The target is a DUF4031 domain-containing protein from Burkholderiaceae: MTVYVDDMYRYQVGRLGRMKMSHLIADTTDELLAMVRAIGVNPKWIQHAGTGDEHFDIALSKRAAAIAAGAVPVTYRQCGAMNKRRKVTGSLGSPNDAIEWLENFVAGRRKSRAPASITPVSPNNSS

The starting binder is an antibody Fv: VH: QVQLVQSGAEVKKPGASVKVSCKAFGYTFLLYFIHWVRQAPGQGLEWVGWILPDPGETNYAQKFQGRVTMTRDTSISTAYMELSRLRSDDTAVYYCARLSPRRRNFGIWGQGTMVTVSS VL: DIQMTQSPSSVSASVGDRVTIACRASESVVSYLNWYQQRPGKAPQLLIYAASNLHSGVPSRFSGSGSGTDFTLTINSLQPEDFATYYCQQYYNLPWTFGGGTKLEIK

A model of the two together, with the target as the first chain:
């Protein structure tokens, strides 16, 4: 059970007036709520509770506190891929393979529209 | 190697203030919460609050709000807890403890600072 | 605030005994519960995190169980160094709160 915080604050989409915001997400709602309570963020500010888009938007000072309380830093792209994976599979999974998962998911949808009967050749794999 | 070393025992009169120091060794001071926990003689443990040294944000238990101030000096890796308007029931050992980020527990504690408030 | 109630407040036991200590939260803390050992005159030391996980270096005779509101610390085959006070602590909501402690004494 892990909490993740992205780096959305680096981008224009992360600006809320003069504040620099980031997403905070977790494998479960309970873990997310325990984190925000530990760092002094009001639980009522939860966004999209109970859905694949469940998160908090937190300011830079709270981002630092979240990391100090055990949140794992991820990129904005990783966070987006993990949220999509959760919507599709029910799980955020690991940030390390999230972007690859998303690329494969998109490619798989393209392949379902490709001509039938493509038989893959078995590679001689020495790895 | 990782340790927290606190200032020595203090004796204060009611109405005074006390400032306890907690010097960190062996780790990157800025990256970890320091929590303060006290223990009255013969009693259990009571959470006072936390400070995150960078940027210096604090959070205090409601019963101490308005009487406690937590600060730090990043140049000497030292956290401070100041408690004002002391009363006899503030007599306790005051501990600093470092929060483990992944598991949110106190694996590293200072040795404690006895604060005695007596008239 | 979440109140943590420990029982018993003290227990007398002999080396080799099995001891069980209970901790009850006034509302669910899920599994966000730590156990600490405190020897006289010393700072507390972490034993168990997240209700059931042994901290590094803690002997396997210690175990934790429970979730929600009811938690248990068990010490199998008590050793002389285990005579101390034990505290549960919730970290589900601020302020973080501790149980009143259980003092384990030599019989």

Binder residues carry the prefix H: (heavy) or L: (light) and are numbered sequentially along each chain. Target residues have no prefix. All structures and outcomes are computed rather than measured, so real binding may differ.

The site comprises two helical stretches, where the small side chains of A34, A38, A65, A68 and A69 lie alongside I39 and the charged D30, E31, R37 and K62. The light chain covers D30 to A38, while the heavy chain mainly covers A38, I39 and K62 to G70. Each variant is compared with the current lead, initially the starting design.

The first variant combines H:W50Y, H:L52S and H:L99I, and its predicted binding is, in short, far worse. In the current lead, H:W50 of CDR-H2 hydrogen-bonds to the A38 backbone and rests against I39, H:L52 covers A65 and A68, and H:L99 only grazes A68 and A69. The variant cannot be placed reliably. Loss of nonpolar bulk in CDR-H2 is a plausible cause, though no change is isolated.

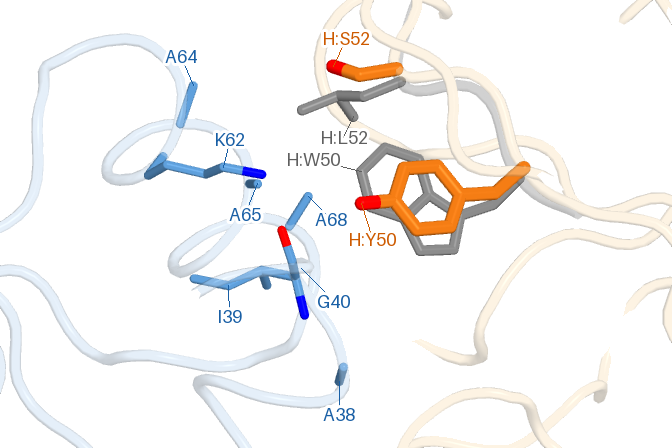
H:W50Y and H:L52S are overlaid on the current lead's pose near A38, I39, A65 and A68, with old side chains gray, new ones orange and target residues blue. These views use one predicted model apiece and draw its polar contacts as dashes; only those that persist from model to model count as bonds in the text.

Given L:Y92D, the variant is expected to fall far short of the current lead in binding. L:Y92 in CDR-L3 lies against R37 and hydrogen-bonds to it, whereas the variant has no dependable binding geometry. Aspartate could in principle pair with arginine, but it gives up the aromatic surface and may be repelled by nearby D30.

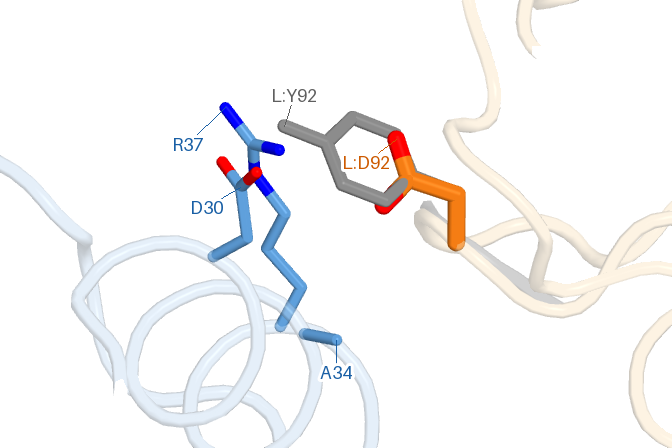
L:Y92D is overlaid on the current lead's pose near D30, A34 and R37.

H:R102T is flagged for a large predicted loss of affinity. H:R102 in CDR-H3 makes only marginal contact with G70, and the variant's placement is uncertain. The contacts do not explain so large an effect.

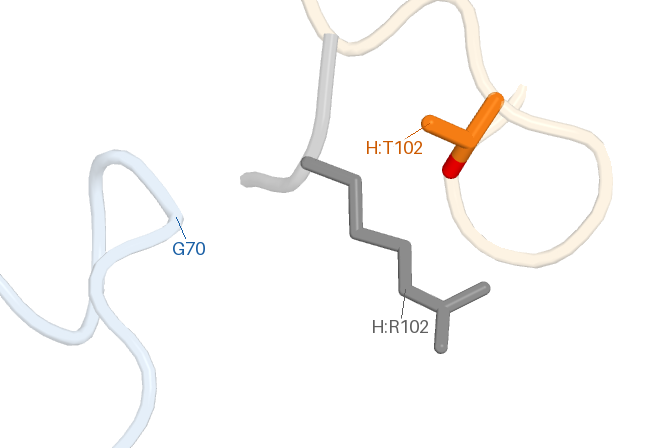
H:R102T is overlaid on the current lead's pose beside G70.

In the computational screen, H:F33Y, H:L99F and L:Y92R together are predicted to weaken binding greatly. H:F33 in CDR-H1 sits on A65, A68 and A69, with H:L99 at the fringe of that patch, and no reliable pose emerges after the changes. A hydroxyl and an extra ring may crowd the alanines, while L:R92 would face the like-charged R37. Any of these could contribute.

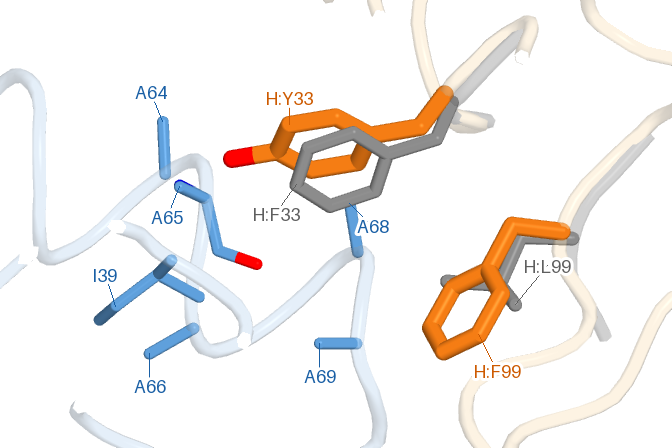
H:F33Y and H:L99F are overlaid on the current lead's pose near I39, A65, A68 and A69.

H:R102K gives a much worse predicted binder. Lysine keeps the positive charge, yet this variant also lacks a well-defined pose. Charge alone thus appears insufficient in this background, and the slight G70 contact again offers no explanation.

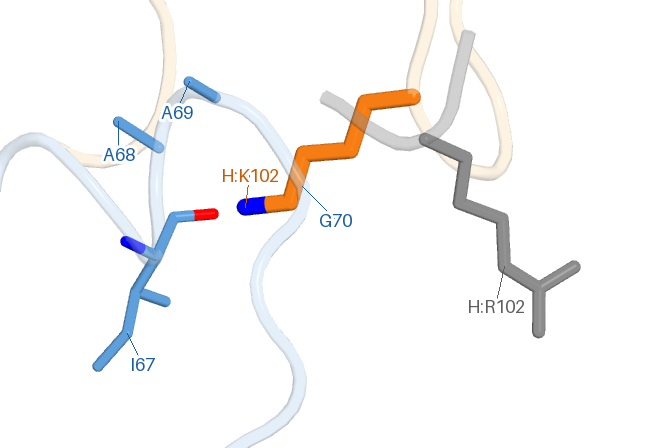
H:R102K is overlaid on the current lead's pose near A68, A69 and G70.

As far as predicted binding goes, the combination of H:L31F, H:N59S and H:R104T is strongly detrimental. H:L31 and H:N59 only brush A68 and G40, respectively. H:R104 in CDR-H3 forms a salt bridge with E31, lies against A69 and hydrogen-bonds to its backbone. Threonine cannot keep that bridge, but with simultaneous changes and no trustworthy pose, the cause is unresolved.

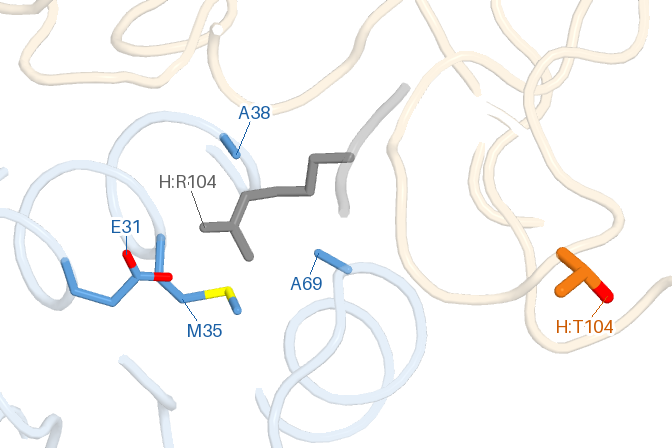
H:R104T is overlaid on the current lead's pose near E31, M35, A38 and A69.

The prediction for H:R104L can be summed up as far better. Leucine gives up the E31 salt bridge and the A69 hydrogen bond, and nestles against M1 and A69. Its neighbors adjust: H:P101 loses its hold on A68 and G70, while H:R102 gains a backbone-to-backbone hydrogen bond with A69 and closer contact with G70. L:Y32 trades packing against E31 for a hydrogen bond to the D30 backbone. A compact hydrophobic side chain probably suits this methionine and alanine surface and lets CDR-H3 settle differently. This variant becomes the current lead.

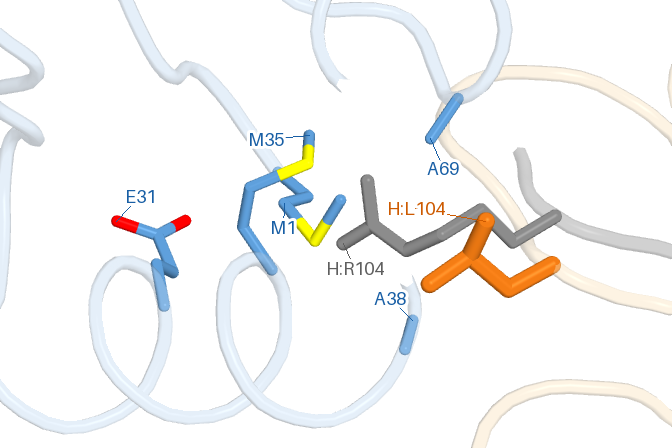
H:R104L is shown with M1, E31, M35, A38 and A69.

Given H:R102K, L:Y92W and L:N93D, the variant is expected to surpass the current lead in binding. L:W92 loses the tyrosine's hydrogen bond to R37 but spreads across D30, L33, A34 and R37. L:D93 adds a salt bridge to its existing R37 contact, and H:K102 keeps the A69 backbone bond while releasing G70. The H:L104 contact with M1 and the L:Y32 bond to D30 also lapse. The broader ring and the charge pair are both plausible contributors, and all three changes carry forward.

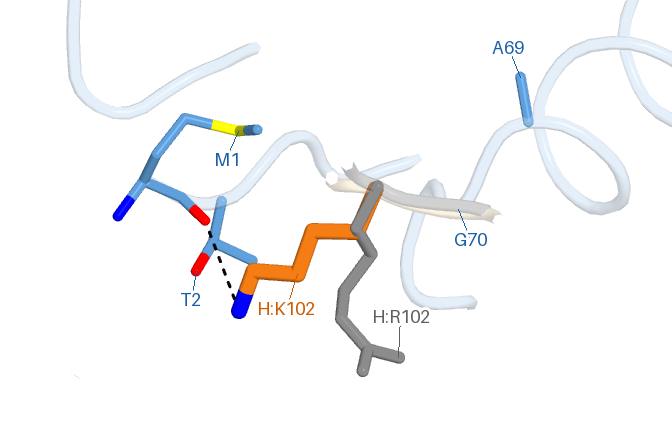
H:R102K is shown with M1, T2, A69 and G70.

The set L:V30P, L:Y32N and L:D93I is flagged for a large predicted loss of affinity. In CDR-L1 of the current lead, L:V30 touches D30, while L:Y32 covers D30 and A34 and hydrogen-bonds to the E31 backbone. The variant cannot be positioned with confidence. Proline may distort the loop, asparagine removes the ring, and isoleucine cannot replace the L:D93 salt bridge with R37.

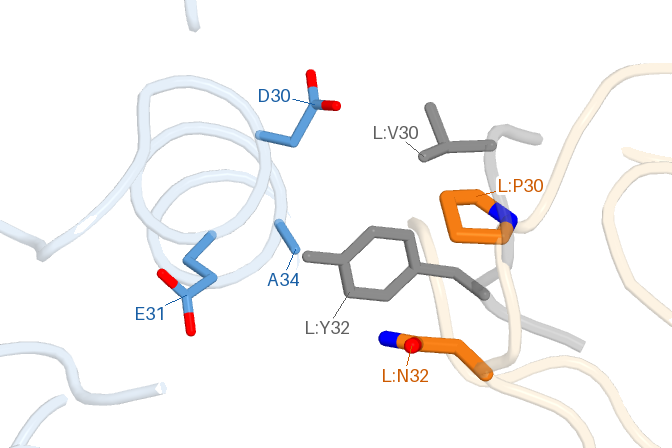
L:Y32N and L:V30P are shown with D30, E31 and A34.

In the screen, H:K102R is predicted to leave binding about unchanged. Arginine regains contact with G70, and both residues make the A69 backbone bond, which needs no particular side chain. That may explain why they are interchangeable here although they were not in the starting design, which lacks this bond. The current lead keeps H:K102.

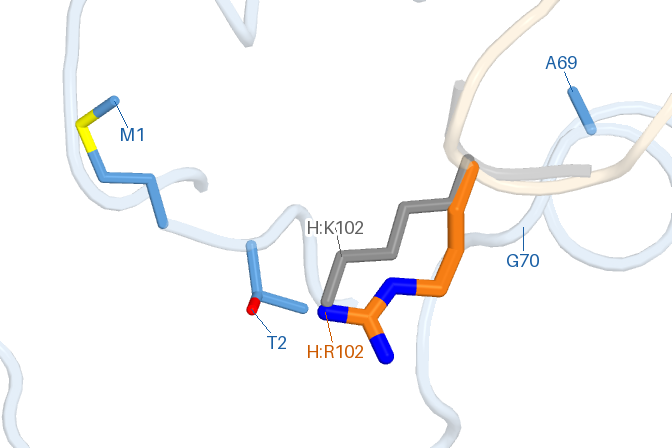
H:K102R is shown with M1, T2, A69 and G70.

H:W50Y, H:P101N and L:D93E yield a much worse predicted binder. H:Y50 preserves the hydrogen bond to the A38 backbone but no longer covers I39. H:N101 loses the proline's light contact with A68 to G70, and L:E93 loses the R37 salt bridge despite retaining the charge. H:K102 also loses its A69 bond, while H:L104 gains contact with A38. Both variants containing H:W50Y fare poorly, which suggests that the larger ring matters, though neither tests it alone.

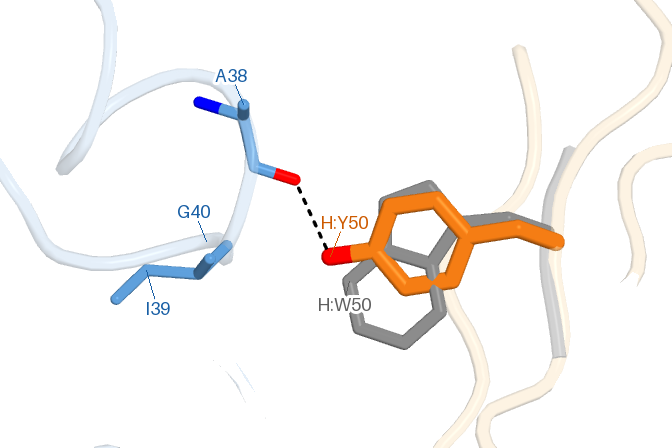
H:W50Y is shown with A38, I39 and G40.

For predicted binding, H:L104R is strongly detrimental. Leucine rests against A69 in the current lead, and restoring arginine leaves no reliable pose. This mirrors the earlier exchange and supports the inference that nonpolar fit is worth more here than a possible salt bridge with E31.

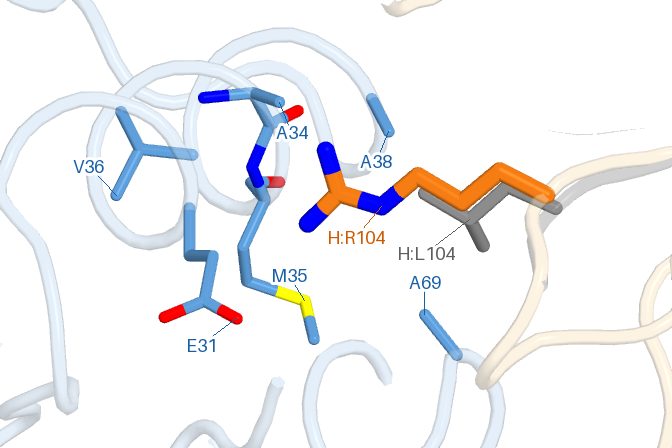
H:L104R is overlaid on the current lead's pose near E31, M35, A38 and A69.

With H:K102R, L:Y32F and L:D93N, predicted binding is, in a word, better. L:F32 loses the hydrogen bond to the E31 backbone but adds packing against M1 and E31 while still covering D30 and A34. H:R102 and H:L104 also reach M1, and L:N93 stays against R37 without the salt bridge. Closer packing around M1 may outweigh the lost polar bonds. Because H:K102R alone is about neutral, the light-chain changes probably contribute, but neither is isolated. This variant becomes the current lead.

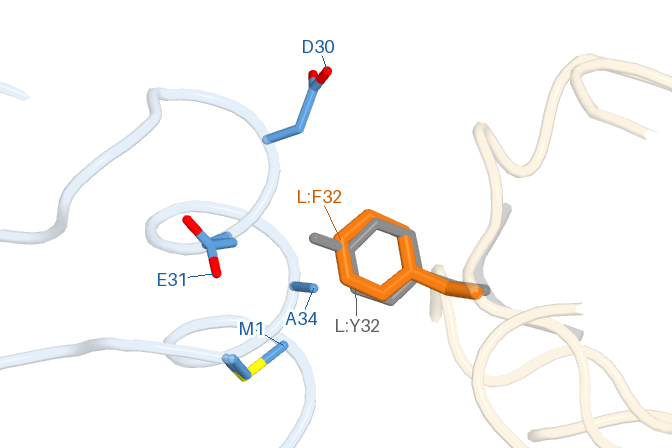
L:Y32F is shown with M1, D30, E31 and A34.

Given H:F33L, H:R102K and L:V30L, binding is expected to fall far below that of the current lead. H:L33 retains A68 and A69 but loses the phenylalanine's reach to I39 and A65. H:K102 leaves M1 and the A69 backbone for V72, while L:L30 still touches D30. Elsewhere, H:L52 shifts from A68 to A64, H:L99 and H:L104 gain A69 and A38 respectively, and L:F32 loses M1. The interface appears to slip, perhaps because leucine cannot fill the ring's space, although the other changes may share the blame.

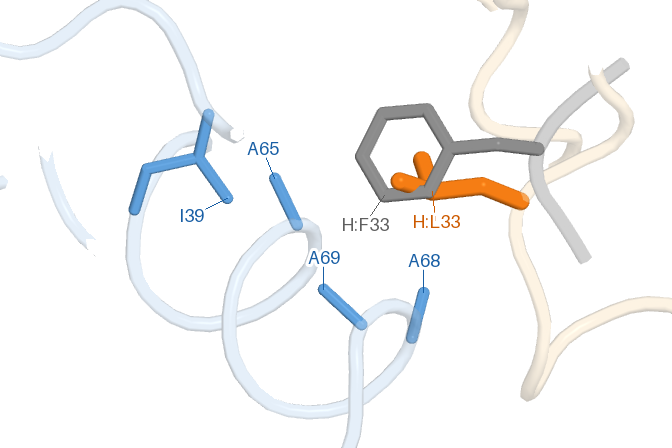
H:F33L is shown with I39, A65, A68 and A69.

The best design carries H:R104L, L:Y32F and L:Y92W, has a confidently modelled interface, and is predicted to bind far better than the start: VH: QVQLVQSGAEVKKPGASVKVSCKAFGYTFLLYFIHWVRQAPGQGLEWVGWILPDPGETNYAQKFQGRVTMTRDTSISTAYMELSRLRSDDTAVYYCARLSPRRLNFGIWGQGTMVTVSS VL: DIQMTQSPSSVSASVGDRVTIACRASESVVSFLNWYQQRPGKAPQLLIYAASNLHSGVPSRFSGSGSGTDFTLTINSLQPEDFATYYCQQYWNLPWTFGGGTKLEIK

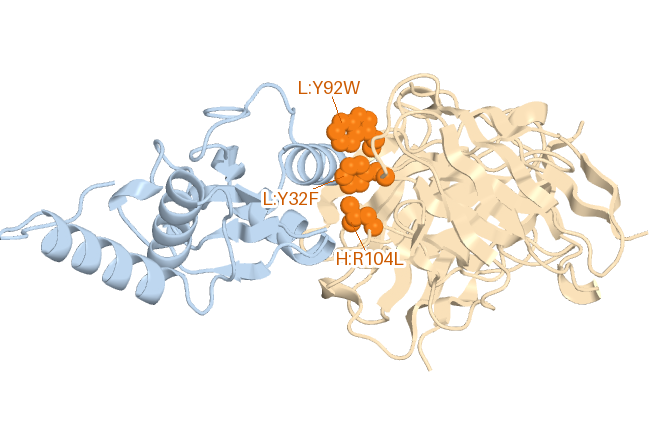
The final complex is shown with the target pale blue, the binder pale orange and the side chains that differ from the start as orange spheres.

Overall, the predictions favor broad hydrophobic coverage of this target's alanine-rich helices. In the heavy chain, that means large rings at H:F33 and H:W50 around I39, leucine at H:L52 over A65 and A68, and, most clearly, leucine at H:L104 against M1 and A69. In the light chain, they favor aromatic L:F32 and L:W92 around D30 and A34, although both arrive alongside other changes. L:V30, L:L94 and L:W96 complete this surface and H:E57 pairs with K62, but the last three are never varied.

The favored hydrogen bonds run to the target backbone, from H:W50 to A38 and from H:R102 to A69. Arginine is the safer residue at H:102, where tolerance of lysine depends on the background, and either asparagine or aspartate can face R37 from L:93. The predictions argue against arginine at H:104, aspartate at L:92 and, at least in the starting background, threonine at H:102. With less certainty, they also argue against shrinking or removing the aromatic side chains at the interface.